Minibinder variants against a putative bacterial 3-methyladenine DNA glycosylase

Target, putative 3-methyladenine DNA glycosylase: MAPRLKPGFFKRDVLEVAPELLGKTLVRRFSDGRIERFTITETEAYRGTEDMACHASKGRTPRTEVMFREGGLIYVYLIYGMYWMLNIVTGFEYHPSAVLIRGIGNITGPGKVGRTLELDKSFYGEELYTSERLWVEDESNGNVMHTTHPRVGIEYAGDPWINKPWRFKIINPGL

Starting binder, the first parent sequence: MEEFIEVAKEYLEKNKDLLEDYNGDIEEFVEDQLVDLGPYLIASGENEEILKFVTGNDPYGNDVSEFKEALSMLVEYVKEL

Computed backbone of the complex, before any changes:
């Protein structure tokens, strides 16, 4: 059993955290006691209030409040009444940033990620290091390679945000 | 919903080349595109009707009927592209 990523891992620039999460193991313990493990395969970085694609660009709201806390917290939000989007808060207090988890194991797409993990509102603000039901373990061999890409779905954010290479995909997808 | 549909159509048409990656599963393509678009519509926040559609002021939980109706309409739209 690999050790959990410590809180300090997440208290860094989102542009360092997002690619370094690739290859780490996301672990889910379900209410029936079943434990499932997934390699993180795709992440997307949202960096601060200046980032027009980041939810924090509209400031601190009830939805985004957790982003203004310290790194290592779970940020989930619901879209269309049915998709829980999984984000991990990064950075330091008052510097809102987060990583969207877009892919785990063989699952591609952030809506499918949330559905597979059976997420709900109760995960909002939960700390990964102490959670009994969702955490990240450091099982990577440290040689994970990745490609970088523009973020998905943000075409209306405008320049320079639409072309920032802040989406990260693991190269070894044999998972 | 009408304003969401218009924005979604524009986005789907712009990204229609990605449909090739779905092996003819138009519903999965449309669903994935809408899920990818939703977070940005929240961040933009400029159209309150669209924002309400995406985030839902649904005090009753998981009533997804409006989204599923929109999804069905958008699947038909993509079939005719």
């Amino acid at each position: 059993m690999a050790p959990r990523l410590k809180p300090g891992f997440f208290k860094r620039d989102v542009l360092e955290v997002a690619p370094e999460l690739l290859g780490k193991t996301l672990v889910r313990r379900f209410s029936d006691g079943r434990i499932e493990r997934f390699t993180i395969t795709e992440t997307e970085a949202y960096r601060g209030t200046e980032d027009m694609a980041c939810h924090a660009s509209k400031g601190r709201t009830p939805r985004t409040e957790v982003m203004f806390r310290e790194g290592g917290l779970i940020y989930v939000y619901l879209i269309y009444g049915m998709y829980w989007m999984l984000n991990i808060v990064t950075g330091f207090e008052y510097h809102p940033s987060a990583v969207l988890i877009r892919g785990i194991g063989n699952i591609t797409g952030p809506g499918k990620v949330g559905r597979t993990l059976e997420l709900d509102k109760s995960f909002y603000g939960e700390e990964l290091y102490t959670s009994e039901r969702l955490w990240v373990e450091d099982e990577s061999n440290g040689n994970v390679m990745h490609t970088t890409h523009p973020r998905v779905g943000i075409e209306y954010a405008g320049d320079p945000w639409i072309n920032k290479p802040w989406r990260f995909k693991i190269i070894n997808p044999g998972l | 919903m009408e304003e969401f549909i218009e924005v979604a159509k524009e986005y789907l048409e712009k990204n229609k080349d990605l449909l090739e990656d779905y092996n003819g599963d138009i519903e999965e393509f449309v669903e994935d595109q809408l899920v990818d678009l939703g977070p940005y519509l929240i961040a933009s926040g400029e159209n309150e009707e669209i924002l309400k559609f995406v985030t839902g002021n649904d005090p009753y939980g998981n009533d997804v009927s409006e989204f599923k109706e929109a999804l069905s309409m958008l699947v038909e739209y993509v079939k005719e592209l």

All structures and binding effects here, however plausible, were computed rather than measured.

1. We scored V7→T + K14→E + Y40→D. Binder Y40, in helix 2, lay against target I154, Y156 and A157, hydrogen-bonding to the backbone of the last two. In helix 1, V7 grazed target Y156 and K14 grazed E155. Verdict: a large predicted loss. The variant could not be placed reliably, perhaps because it gave up a broad ring and brought acids near target E155.

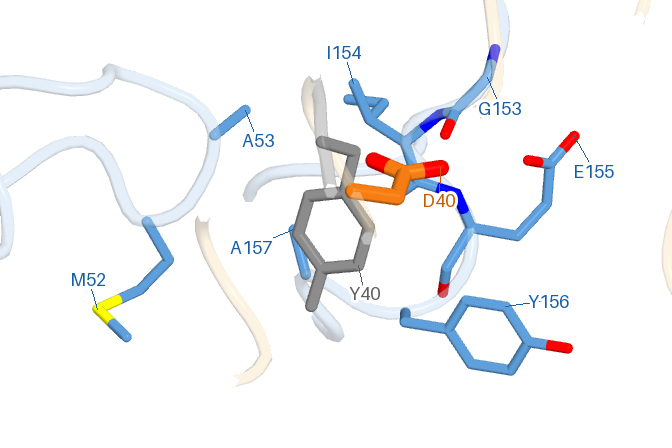
Y40→D overlaid on the parent's pose near target I154, Y156 and A157, with the old side chain gray, the new one orange and target residues blue. Only one of the repeated predictions is pictured each time, with dashes for its possible hydrogen bonds; a bond that most other predictions lack is treated as absent in the text.

2. In E31→L + I42→A + F67→V, binder E31 had hydrogen-bonded to target Y83, I42 had rested against H55, R63 and Y77, and F67 in helix 4 had covered Y80, M82 and Y83. Our computational screen predicted much weaker binding. No dependable pose emerged. Leucine cannot keep that hydrogen bond, and the two smaller side chains probably left gaps.

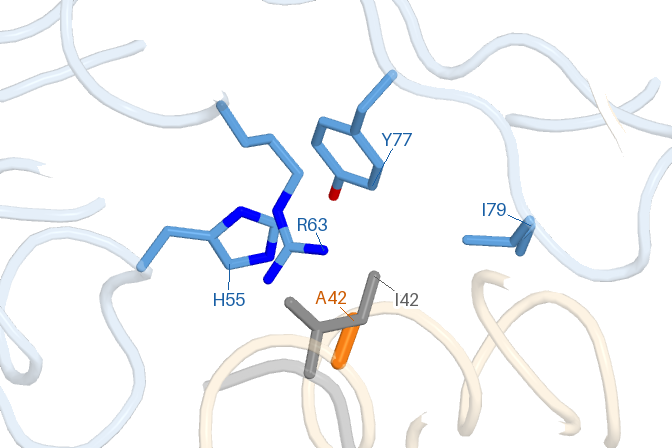
I42→A beside target H55, R63 and Y77.

3. L34→W + S44→D + F53→I altered two binder residues touching target Y80, L34 and F53, along with S44, whose backbone hydrogen-bonded to target K58. Introducing them sharply decreased predicted affinity. The pose was uncertain, but a bulkier group at 34 and a smaller one at 53 may have spoiled the fit around Y80.

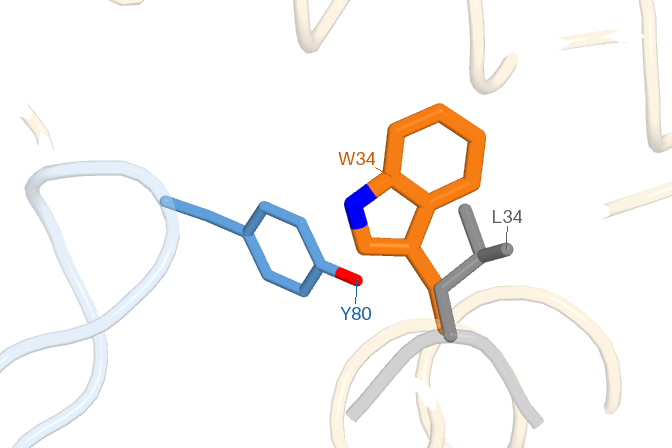
L34→W next to target Y80.

4. G38→I + P39→I + N62→Y replaced binder P39, which contacted target Y77 and M85 and made a backbone hydrogen bond to H55. G38 skimmed target I79 and Y80, and N62 skimmed G81. With these replacements, modelled binding went down steeply. No convincing complex formed; two branched side chains may have crowded a closely fitting stretch of helix 2.

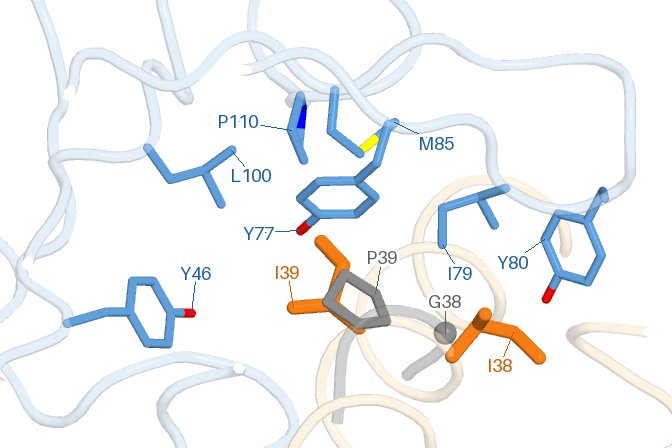
P39→I and G38→I near target Y77, I79, Y80 and M85.

5. We scored E10→Y + L34→F + F67→I. Binder E10 hydrogen-bonded to target Y156, L34 leaned on Y80, and F67 spanned Y80, M82 and Y83. Verdict: a large predicted loss. F34 kept leucine's contacts, but Y10 found no steady partner and I67 missed target Y83. Binder K14 gained a salt bridge to target E155 as Y11 lost contact with it. The shorter reach at 67 plausibly contributed.

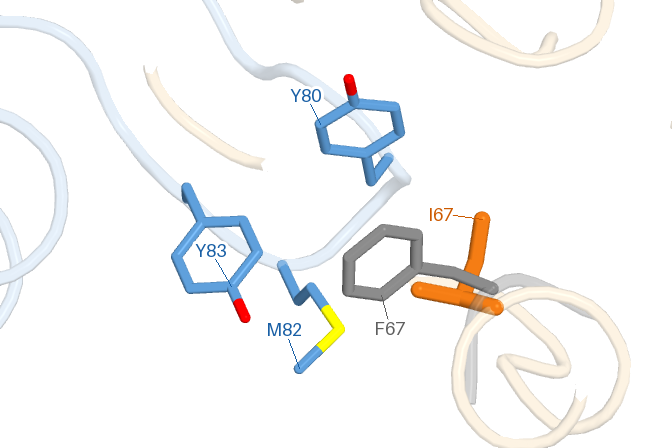
F67→I facing target Y80, M82 and Y83.

6. V35→E + G38→A + S44→N changed three helix 2 residues: V35 sat against target Y83 and M85, G38 lay just beside I79 and Y80, and S44 bonded through its backbone to K58. The screen predicted greatly weakened binding. The pose was unresolved, though burying a charge in valine's nonpolar site would probably be costly.

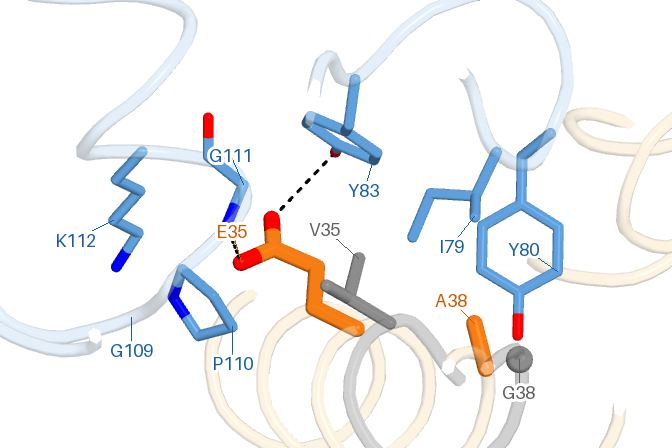
V35→E and G38→A near target I79, Y80 and Y83.

7. Before D36→L + I42→D + A43→W, binder D36 formed a salt bridge with target R102, I42 contacted H55, R63 and Y77, and A43 nestled against A53 and H55. Introducing the replacements cut predicted affinity heavily. L36 touched target P110 and V152, D42 paired with R63, and W43 reached Y46, H55, Y77 and Y156. However, the R102 bridge disappeared, and binder E10 and Y11 lost contacts, suggesting that the tryptophan may have wedged helix 1 away.

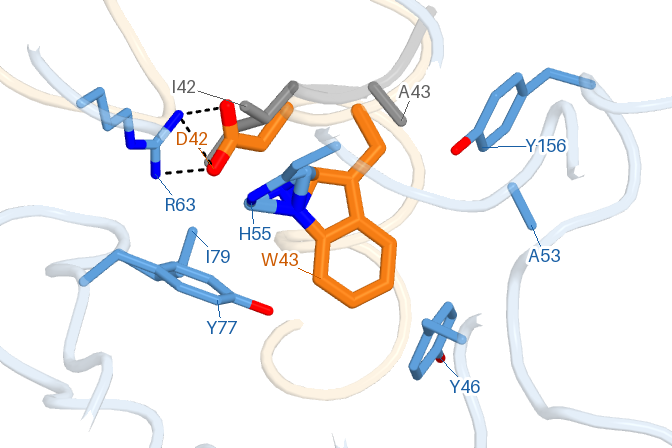
A43→W and I42→D among target Y46, H55, R63 and Y77.

8. E10→V + T55→S + D63→A affected binder E10, hydrogen-bonded to target Y156; T55 in helix 3, touching R63; and D63 in helix 4, which had no steady partner. Modelled binding went up, and this variant became the parent sequence. The new contacts were faint: V10 with target Y156, S55 with R63 and L78, and A63 with Y80 and G81. They did not explain the gain, although they suggested that E10's hydrogen bond was dispensable.

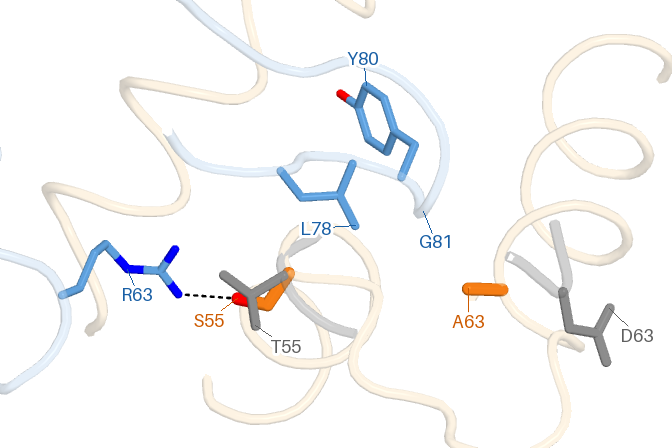
T55→S and D63→A near target R63, L78, Y80 and G81.

9. We scored D36→A + Y40→D + F67→Y. Binder D36 paired with target R102, Y40 contacted A53, I154, Y156 and A157, and F67 covered Y80, M82 and Y83. Verdict: a large predicted loss. No reliable pose was found. Removing the salt bridge and again putting a short acid at 40 were both plausible causes, as was the added hydroxyl at 67.

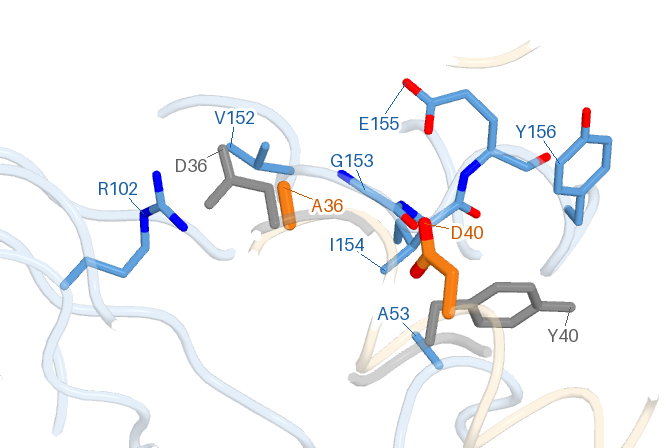
Y40→D and D36→A overlaid on the parent's pose near target R102, V152, I154 and Y156.

10. Y40→K + I42→Q + G45→V removed the binder ring lying against target I154 and Y156, the isoleucine against H55, R63 and Y77, and a loop glycine grazing K58. The screen predicted stronger binding, and the variant became the parent sequence. K40 formed a salt bridge with target E44 and hydrogen bonds to Y46 and the V152 backbone, despite the like charge of nearby R102. Q42 hydrogen-bonded to target H55, while binder V45 and L41 met Y156. The backbones of Q42 and V45 took over S44's bond to target K58. Polar side chains apparently suited this part of the site, and target E44 may explain why aspartate at 40 had fared poorly.

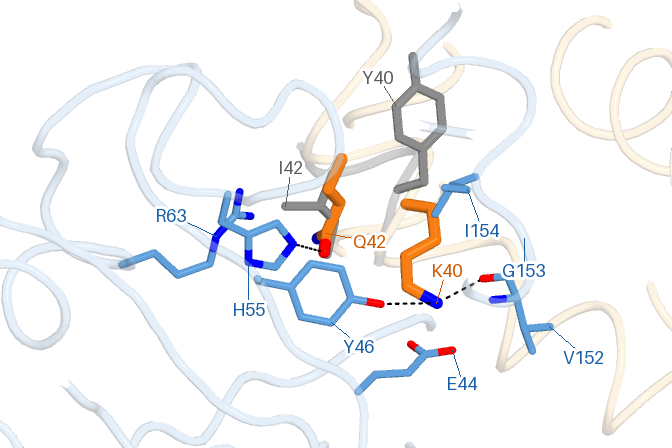
Y40→K and I42→Q with target E44, Y46, H55 and R63.

11. In F4→M + S44→W + F67→A, binder F4 and F67 had both touched target Y80, while S44 had hydrogen-bonded to the M52 backbone beside Y156 and A157. Introducing this set greatly decreased predicted affinity. The binder could not be positioned with confidence. Losing two rings probably uncovered Y80, and tryptophan may not have fitted serine's space.

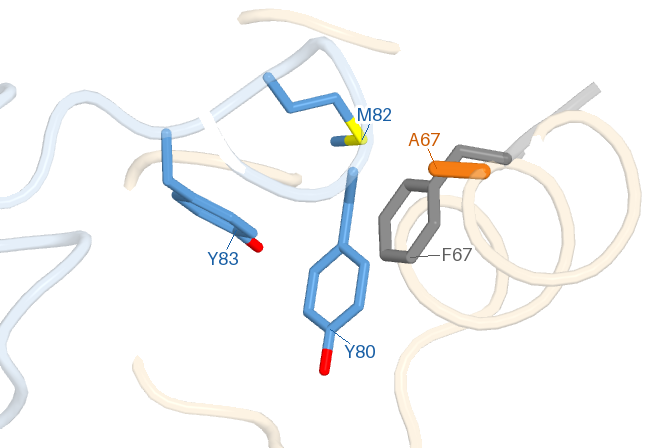
F67→A opposite target Y80, M82 and Y83.

12. K14→E + V35→I + F67→Y altered binder K14, now salt-bridged to target E155, and V35 and F67, which both touched Y83. With these replacements, modelled binding dropped steeply. There was no trustworthy pose. The charge reversal probably repelled E155, and even slightly larger side chains may have crowded Y83.

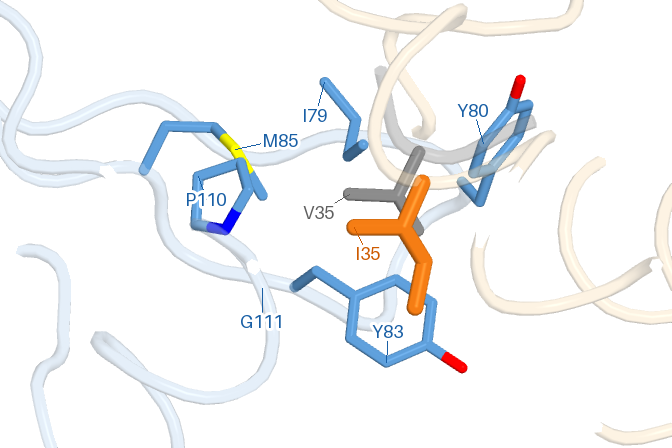
V35→I near target I79, Y83 and M85.

13. We scored N15→R + Q33→E + S65→E, in helices 1, 2 and 4, where none of the old residues had a steady target contact. Verdict: a predicted gain, making this the parent sequence. Only R15 reached the target, brushing V152. Binder V7 gained a backbone hydrogen bond to target Y156 and D36 met P110, while E28 lost its salt bridge to K112. These shifts offered no clear explanation, so the benefit may have been indirect.

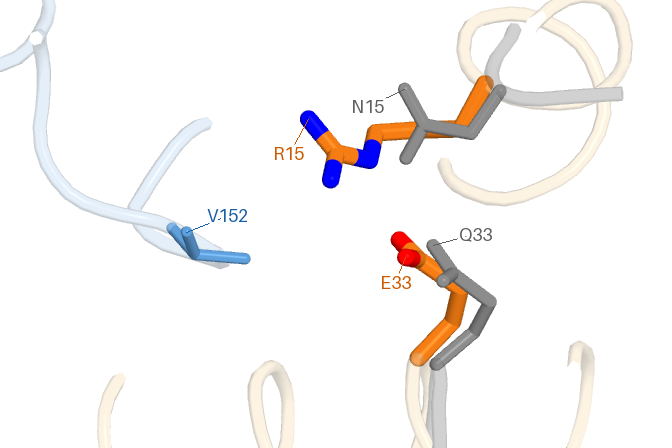
N15→R and Q33→E, with target V152.

14. V45→G + E46→D + F67→L replaced binder V45, which touched target Y156 and bonded through its backbone to K58; its loop neighbour E46, which grazed K58; and F67, over Y80, M82 and Y83. The screen predicted far weaker binding. No pose was credible. Glycine may have loosened the loop, and leucine probably covered less of the target than the ring had.

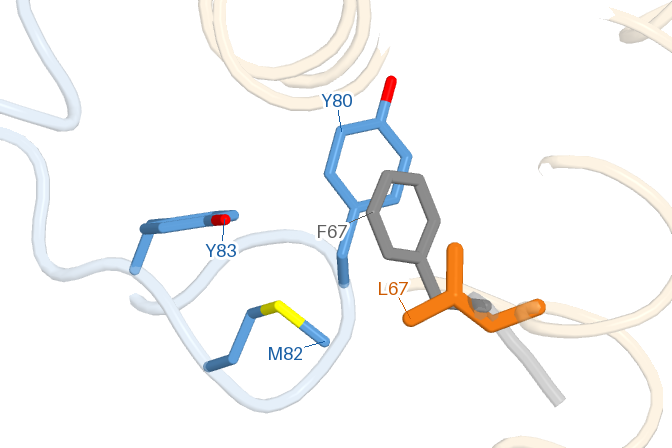
F67→L against target Y80, M82 and Y83.

15. R15→K + K40→R + E46→A exchanged binder K40, which engaged target E44, Y46 and V152, together with R15 and E46, which lightly touched V152 and K58 respectively. Introducing them decreased predicted affinity greatly. R40 kept lysine's contacts but sat near the like-charged target R102, K15 paired with E155, and A46 had no steady partner. Binder V7 and Y11 lost hydrogen bonds, and D36 left target P110. The bulkier arginine may have shifted the fit, though its effect was not isolated.

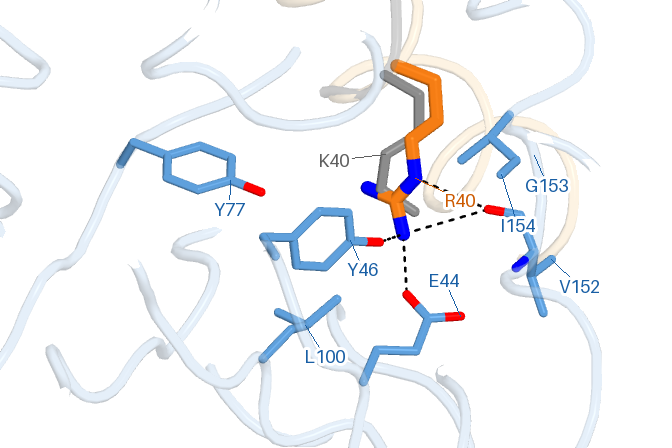
K40→R among target E44, Y46, V152 and I154.

The best design was variant 13, which carried the replacements from variants 8, 10 and 13 and was predicted to bind far better than the start.

Final sequence: MEEFIEVAKVYLEKRKDLLEDYNGDIEEFVEDELVDLGPKLQASVENEEILKFVSGNDPYGNAVEEFKEALSMLVEYVKEL

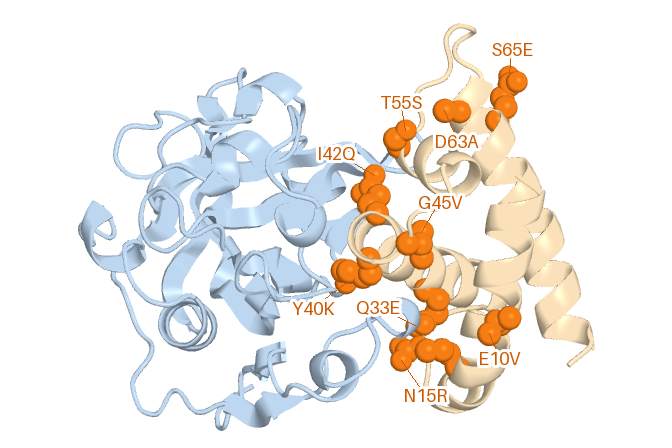
The final complex, with the target pale blue, the binder pale orange and side chains differing from the start as orange spheres.

Because replacements always came in threes, preferences at single positions were inferences. The predictions favored an interface centred on helix 2, with lysine at 40 for target E44 and Y46, acids at 32 and 36 for K112 and R102, and hydrogen-bonding side chains at 31 and 42 for Y83 and H55. Compact residues suited the close approaches at V35, G38, P39, A43 and S44.

On one flank, the models favored nonpolar cover for target Y80 and its neighbours from binder F4, F53, V54, V64 and especially F67; every variant that replaced F67 fared much worse. On the other, they favored binder V7, L37, L41 and V45 around target Y156, Y11 against G153, and lysine at 14 opposite E155. They argued against acids at 14, 35 or 40, bulky groups at 34, 38, 43 or 44, and removing the charge at 36, and they gave no support to arginine as a stand-in for lysine at 40.